Biochemist: The target is a DUF3509 domain-containing protein from an unclassified Pseudomonas.

Target sequence: MNITSENRGIEVLFEELMPGFHCIVTRQEDGAINLQFESLASHKMIVLPAVDPTLWDTPEKLRNLCEQIAEEFAIFCEESLPANAVRPPSQFTEAVREKLYAVLNSLRGHA

Starting nanobody sequence: QVQLQQSGGGLVQAGGSLRLSCAASGRGLRIVLSGWFRQAPGKEREFVGGIDWDDGSTTYADSVRGRFTISRDDAKATVYLQMNSLKPEDTAVYYCATRHFYIMDMDPSSFPIWGQGTQVTVSS

A model of the two together, with the target as the first chain:
Amino acid sequence: MNITSENRGIEVLFEELMPGFHCIVTRQEDGAINLQFESLASHKMIVLPAVDPTLWDTPEKLRNLCEQIAEEFAIFCEESLPANAVRPPSQFTEAVREKLYAVLNSLRGHA
Amino acid sequence: QVQLQQSGGGLVQAGGSLRLSCAASGRGLRIVLSGWFRQAPGKEREFVGGIDWDDGSTTYADSVRGRFTISRDDAKATVYLQMNSLKPEDTAVYYCATRHFYIMDMDPSSFPIWGQGTQVTVSS
């Protein structure tokens, strides 16, 4: 019934299909669902803000979503400093970091 | 598999305009960040500008500020680069890049997903 109970159900659903990750669900003021994943091995964390819940309303969709999250996360974990790496200017990096902190602060669940 | 399909490039006279598009296929997750990059012949790839999809805020390289505008269409999962007042030095292959999440303990501006590139040629 309450939002915390629904969030826990969603967290367990993702954790069952993504072994090795801890899942945290929070909600924005307008009810939008945020997914946060932490790798239990590396402790690296990603935040997916405002994810559409219809993306996991069937078992096939849920499996595809989990595969996409894991694949994109793995690409970031494998990203290196090769000669062809493109590095945006520090102003863009700092602006993105500020938005990350704003997103984290806007996670208004009772956690 | 998310793929980025780019379009809108070509040949244009100096002072002209072009609009580049970059559409994400294989929909699922909402795009969080997009960037535009370019690589001129014999030069390294450089940042052109970026957009945060949450609030639409943008950042531009100094060389294009005031002439280029980035926008996005959430429903079409498409990011655009409007290029006005084009100069011969804007001649390059332009690449879009996207990301679907924020990373807390890595460089927050890096991109794992890149488009195929589109040629823009600005003649004098």
């Amino acid at each position: 019934m309450n939002i915390t109970s629904e969030n826990r159900g969603i967290e367990v659903l993702f954790e069952e299909l993504m072994p090795g990750f801890h899942c945290i669900v929070t909600r924005q003021e307008d009810g939008a669902i945020n997914l946060q994943f932490e790798s239990l091995a590396s402790h690296k964390m990603i935040v997916l803000p405002a994810v559409d819940p219809t993306l996991w309303d069937t078992p096939e969709k849920l499996r595809n979503l989990c595969e996409q999250i894991a694949e994109e996360f793995a690409i970031f974990c494998e990203e290196s400093l090769p000669a062809n790496a493109v590095r945006p200017p520090s102003q863009f990096t700092e602006a993105v970091r500020e938005k990350l902190y704003a997103v984290l602060n806007s996670l208004r669940g009772h956690a | 598999q998310v793929q980025l399909q780019q379009s809108g490039g070509g040949l244009v006279q100096a002072g002209g305009s072009l609009r580049l598009s970059c559409a994400a296929s294989g929909r699922g997750l909402r795009i969080v960040l997009s960037g535009w990059f370019r690589q001129a012949p014999g030069k390294e790839r450089e940042f052109v500008g970026g957009i945060d999809w949450d609030d639409g805020s943008t950042t531009y390289a100094d060389s294009v500020r005031g002439r280029f505008t980035i926008s996005r269409d959430d429903a079409k999962a498409t990011v655009y680069l409007q290029m006005n007042s084009l100069k011969p030095e804007d001649t390059a292959v332009y690449y879009c890049a996207t990301r679907h999440f924020y990373i807390m303990d890595m460089d927050p501006s890096s991109f794992p997903i890149w488009g195929q590139g589109t040629q823009v040629t600005v003649s004098s």

Structural biologist: All the structures are predictions, and each verdict on binding is computed from them rather than measured.

Biochemist: What does H100W, in the binder's CDR3, do?

Structural biologist: It ranks worse than the starting design. Binder His100 lies against target Glu72 and hydrogen bonds to it, whereas tryptophan only grazes Glu72 and Leu48. Binder Arg27 gains a salt bridge to Glu72, but that apparently cannot make up for a bulky ring that fits poorly.

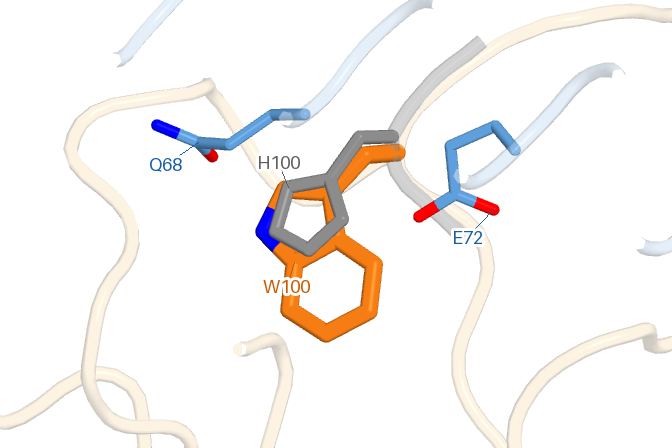
H100W beside target Gln68 and Glu72, with the old side chain gray, the new one orange and target residues blue. In every panel, a dashed line is a polar contact in that particular model; the text follows the consensus of the predictions, so the two can differ.

Biochemist: And next door, F101H?

Structural biologist: Computed binding goes down sharply. Binder Phe101 nestles among target Ile46, Leu48, Glu72, Phe73 and Phe76, a mostly hydrophobic pocket. With histidine, the binder cannot be placed reliably. A smaller, more polar ring is probably a poor match for those surroundings.

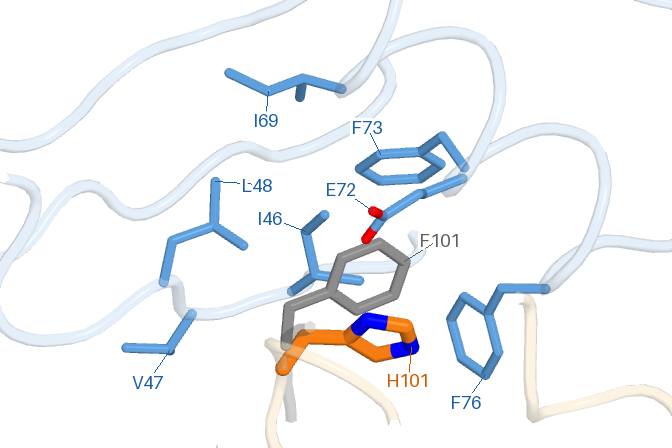
F101H among target Ile46, Leu48, Glu72, Phe73 and Phe76.

Biochemist: How does L29R in CDR1 fare?

Structural biologist: It ranks about the same. Binder Leu29 touches target Leu48, Leu65 and Gln68. Arginine still reaches both leucines, hydrogen bonds to Gln68 and, like binder Arg27, forms a salt bridge with target Glu72. Binder His100 meanwhile loses packing and a hydrogen bond there, so gains and losses may cancel.

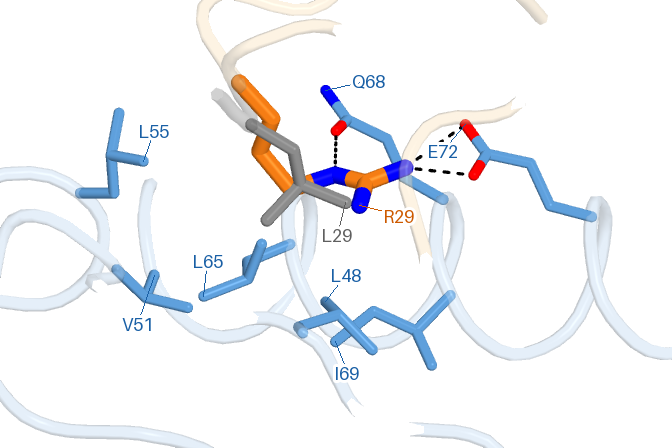
L29R with target Leu48, Leu65, Gln68 and Glu72.

Biochemist: What about F101P in CDR3?

Structural biologist: The modelled interface deteriorates badly, leaving no dependable pose. Proline cannot reach into the target's hydrophobic pocket as phenylalanine does, and it also constrains the backbone. Together with the histidine result, this suggests that the position needs a large nonpolar side chain.

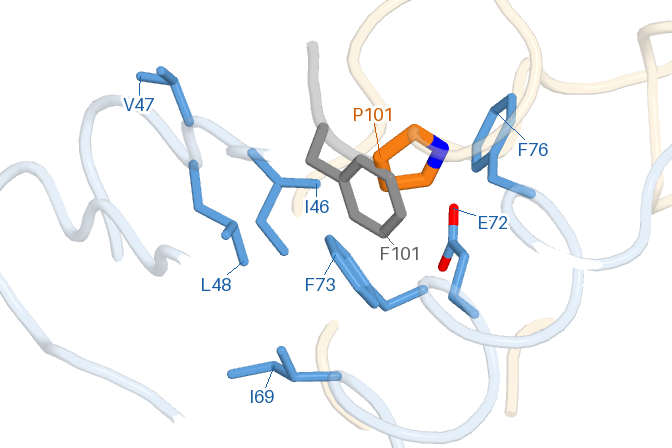
F101P laid onto the earlier design's pose, with target Ile46, Leu48, Phe73 and Phe76.

Biochemist: What happens with L33M in CDR1?

Structural biologist: This candidate ranks far worse. Binder Leu33 rests on target Val96, and the methionine version has no convincing placement. Both side chains are hydrophobic, so leucine's branched shape may matter, although that contact alone doesn't explain so large a drop.

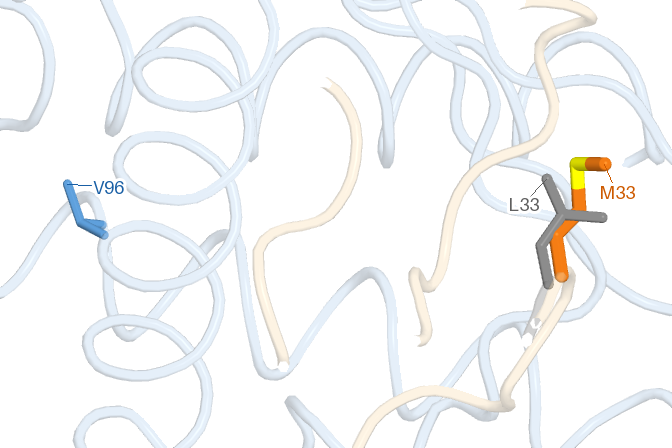
L33M next to target Val96.

Biochemist: And S57Q, in CDR2?

Structural biologist: Computed binding is essentially unchanged. Binder Ser57 has no consistent partner on the target, and the longer glutamine only brushes target Ala95. The position seems too peripheral for this swap to matter.

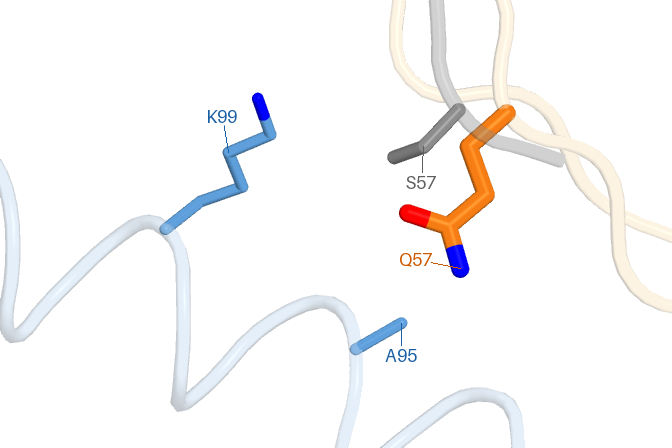
S57Q near target Ala95 and Lys99.

Biochemist: What comes of R99F in CDR3?

Structural biologist: A large fall in computed binding. Binder Arg99 leans on target Phe76, so an aromatic replacement might look reasonable, yet no trustworthy complex emerges. Arginine's charge or flexibility may be needed on this face of the target, which also carries glutamates.

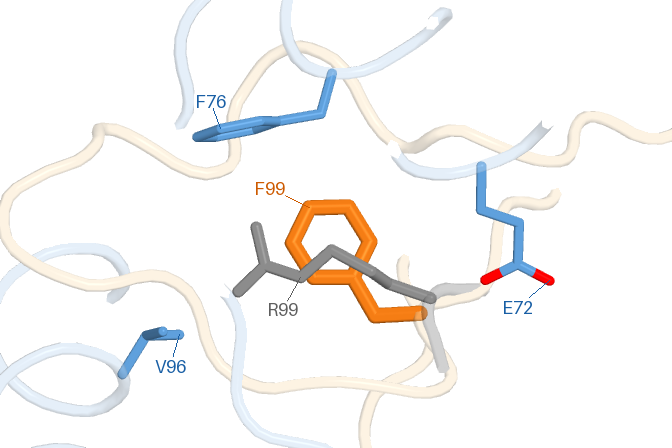
R99F with target Glu72, Phe76 and Val96.

Biochemist: Further along that loop, what does D107A do?

Structural biologist: It ranks far below the running best. Binder Asp107 forms a salt bridge with target Arg87. Alanine cannot do that, and the binder's placement becomes uncertain, suggesting that the charge pair helps anchor CDR3.

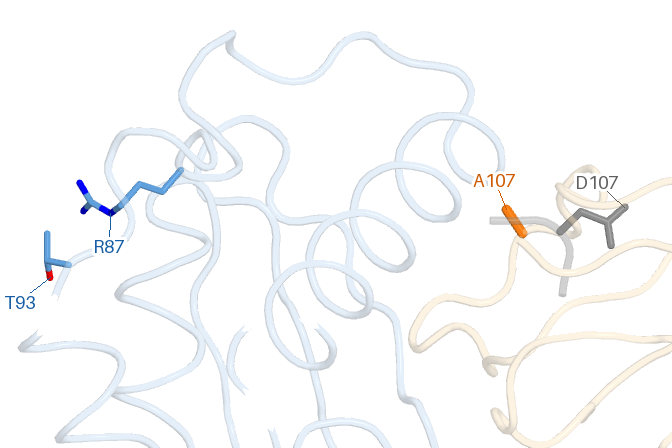
D107A beside target Arg87 and Thr93.

Biochemist: How about R99H?

Structural biologist: The modelled interface deteriorates. Histidine gives up arginine's contact with target Phe76 and finds no lasting substitute. Binder Asp52, Pro108 and Ser109 also lose touch with target Lys99, Arg97 and Phe92, respectively. Neither ring tried here seems able to stand in for a long, positively charged side chain.

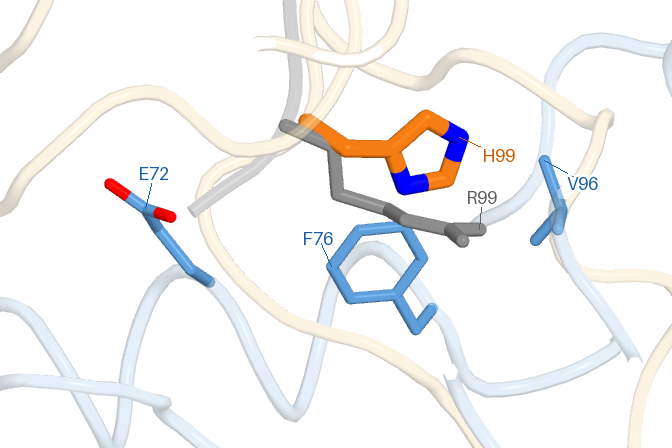
R99H with target Glu72, Phe76 and Val96.

Biochemist: Where does T59S in CDR2 land?

Structural biologist: About level with the running best, which is still the starting design. Threonine and serine both sit against target Phe92, so the extra methyl group looks dispensable. Binder Ser110 picks up a contact with target Phe76, to no evident benefit.

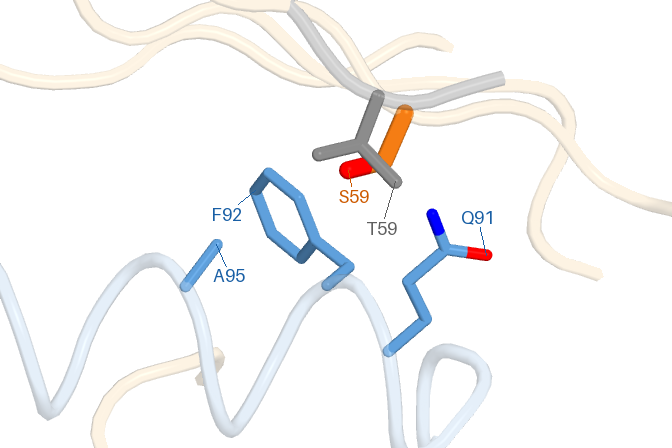
T59S near target Gln91, Phe92 and Ala95.

Biochemist: Back in CDR1, what about L29W?

Structural biologist: Computed binding goes up, and this candidate becomes the running best. Tryptophan keeps the contact with target Leu48 and trades Leu65 and Gln68 for Leu55. Binder Arg27 gains a salt bridge to target Glu72, and the backbone of binder Gly28 hydrogen bonds to Gln68. In exchange, binder His100 loses packing and a hydrogen bond with Glu72, and binder Asp52 leaves target Lys99. Arginine at position 29 brings a similar shift around Glu72 without benefit, so the gain plausibly comes from the broad ring covering hydrophobic surface, or from the new backbone bond.

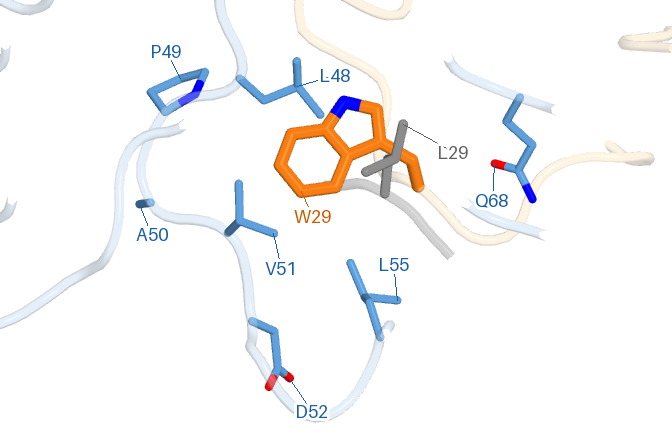
L29W among target Leu48, Pro49, Leu55 and Gln68.

Biochemist: With Trp29 carried forward, what does G28R do?

Structural biologist: It ranks worse. The backbone hydrogen bond from binder Gly28 to target Gln68 disappears, and arginine finds no regular partner. Glycine may allow a loop shape that is harder to adopt with a side chain attached.

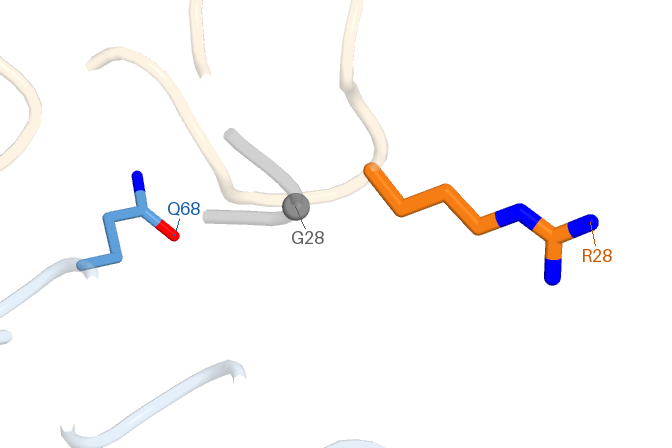
G28R beside target Gln68.

Biochemist: And L33K, in the same loop?

Structural biologist: Computed binding drops steeply. Where leucine meets target Val96, lysine would bring a charge against a nonpolar side chain, and no reliable pose results. Since methionine also does badly, both shape and hydrophobicity probably count here.

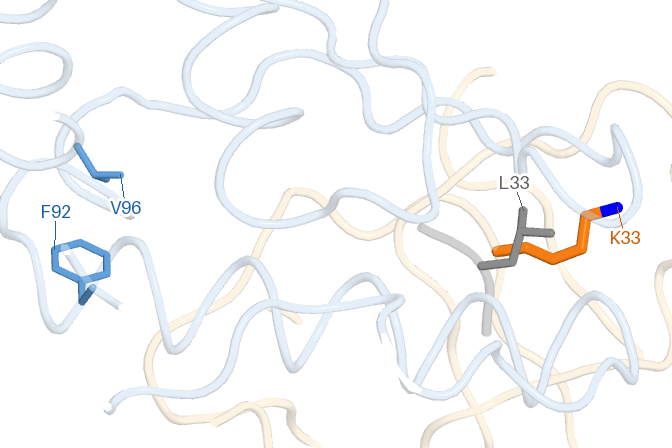
L33K with target Phe92 and Val96.

Biochemist: What is the effect of S109N in CDR3?

Structural biologist: The modelled interface gets worse. In the running best, binder Ser109 fits against target Phe92, Thr93 and Val96 and hydrogen bonds to Thr93. Asparagine touches target Pro88 instead, while binder Gly28, Asp54 and Asp105 lose contacts with target Gln68, Lys99 and Phe76. The larger side chain may not fit so close to the helix, nudging the whole binder aside.

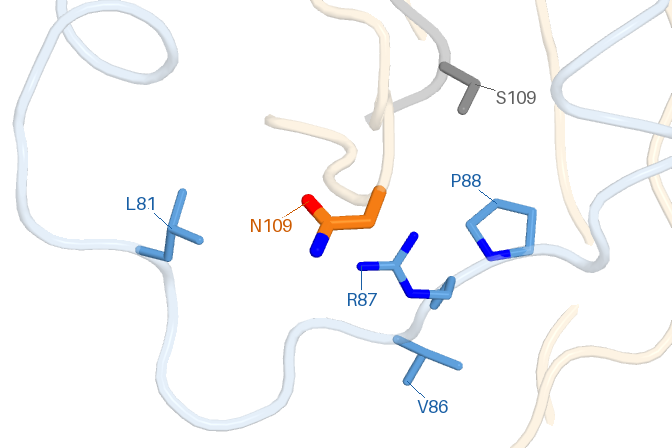
S109N, with the old binder laid onto the new pose, near target Leu81, Val86, Arg87 and Pro88.

Biochemist: How does P112N, also in CDR3, compare?

Structural biologist: It ranks better, so Asn112 joins Trp29 in the running best. Binder Pro112 rests on target Ile75, whereas asparagine only skims Glu72, Ile75 and Glu79, and binder Asp105 loses its contact with target Phe76. Those contacts don't explain the gain. A freer backbone or a polar group near the glutamates might help.

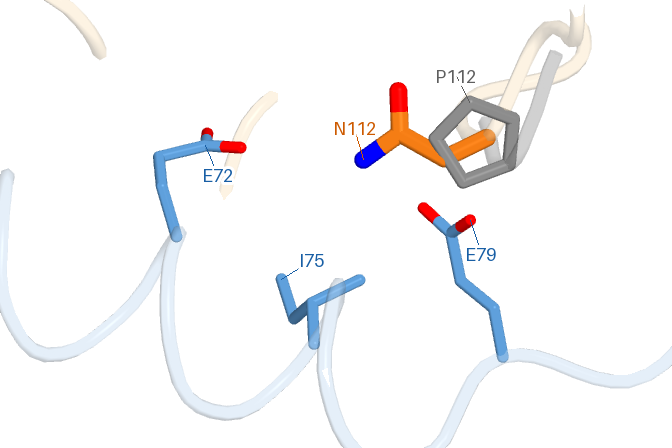
P112N beside target Glu72, Ile75 and Glu79.

Biochemist: On that background, what does Y102K in CDR3 do?

Structural biologist: The modelled interface deteriorates severely. Binder Tyr102 makes a backbone-to-backbone hydrogen bond with Val47 in a target strand, and lies against target Pro49, Val96, Lys99 and Leu100. The lysine candidate has no credible placement, probably because it removes a broad ring from a largely nonpolar site and puts a positive charge near Lys99.

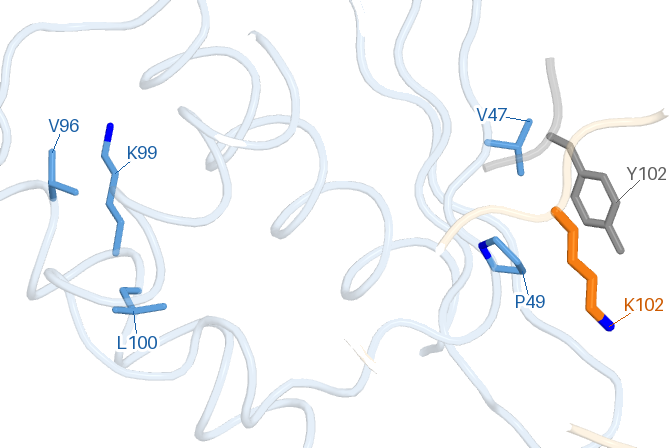
Y102K among target Val47, Pro49, Val96, Lys99 and Leu100.

Biochemist: And Y102R?

Structural biologist: That too ranks far worse, with no pose firm enough to read contacts from. Arginine has a flat end group, but it apparently cannot replace tyrosine's ring between the target's strand and helix, and it carries the same charge as lysine.

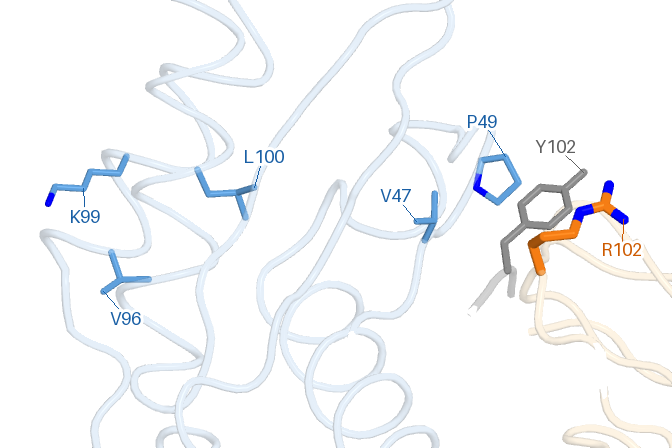
Y102R among target Val47, Pro49, Val96, Lys99 and Leu100.

Biochemist: Which design is best overall?

Structural biologist: The one with the mutations L29W and P112N. It ranks far better than the start, and its interface is predicted with moderate confidence.

Final sequence: QVQLQQSGGGLVQAGGSLRLSCAASGRGWRIVLSGWFRQAPGKEREFVGGIDWDDGSTTYADSVRGRFTISRDDAKATVYLQMNSLKPEDTAVYYCATRHFYIMDMDPSSFNIWGQGTQVTVSS

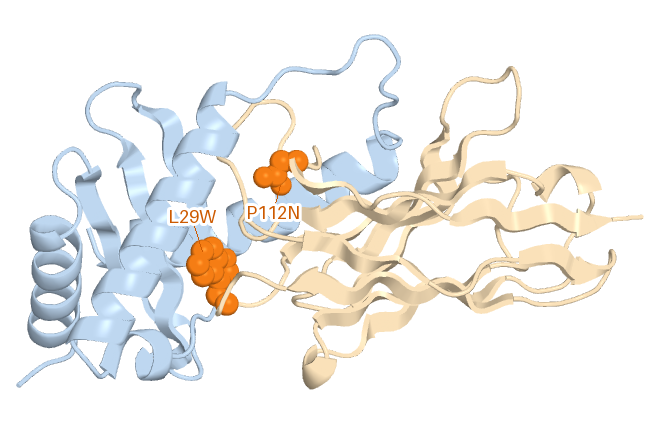
The whole final complex, with the target pale blue, the binder pale orange and the side chains from L29W and P112N as orange spheres.

Biochemist: So what does this target want from a binder?

Structural biologist: The predictions favor a hydrophobic core supplied by CDR3. Binder Phe101 fills the pocket around target Ile46, Leu48 and Phe76, and binder Tyr102 covers target Pro49, Val96 and Leu100. The backbones of binder Tyr102 and Met104 pair with the target strand at Val47 and Met45. Framework Phe37 and Phe47 of the binder meet the target loop from Val86 to Pro89, though they and Met104 are untested.

In CDR1, the predictions favor leucine at 33, glycine at 28 and tryptophan at 29, which in the final model touches target Leu48, Leu65, Gln68, Ile69 and Glu72. Around the core they favor matched polar partners: binder Asp107 with target Arg87, the small binder Ser109 with target Thr93, and binder Arg99, which forms a salt bridge with target Glu79 in the final model.

Binder positions 57 and 59 tolerate the polar swaps tried, and asparagine is preferred to proline at 112. To preserve predicted binding, avoid histidine or proline at 101, positive charge at 102, methionine or lysine at 33, rings at 99, extra bulk at 28, 100 or 109, and loss of the negative charge at 107.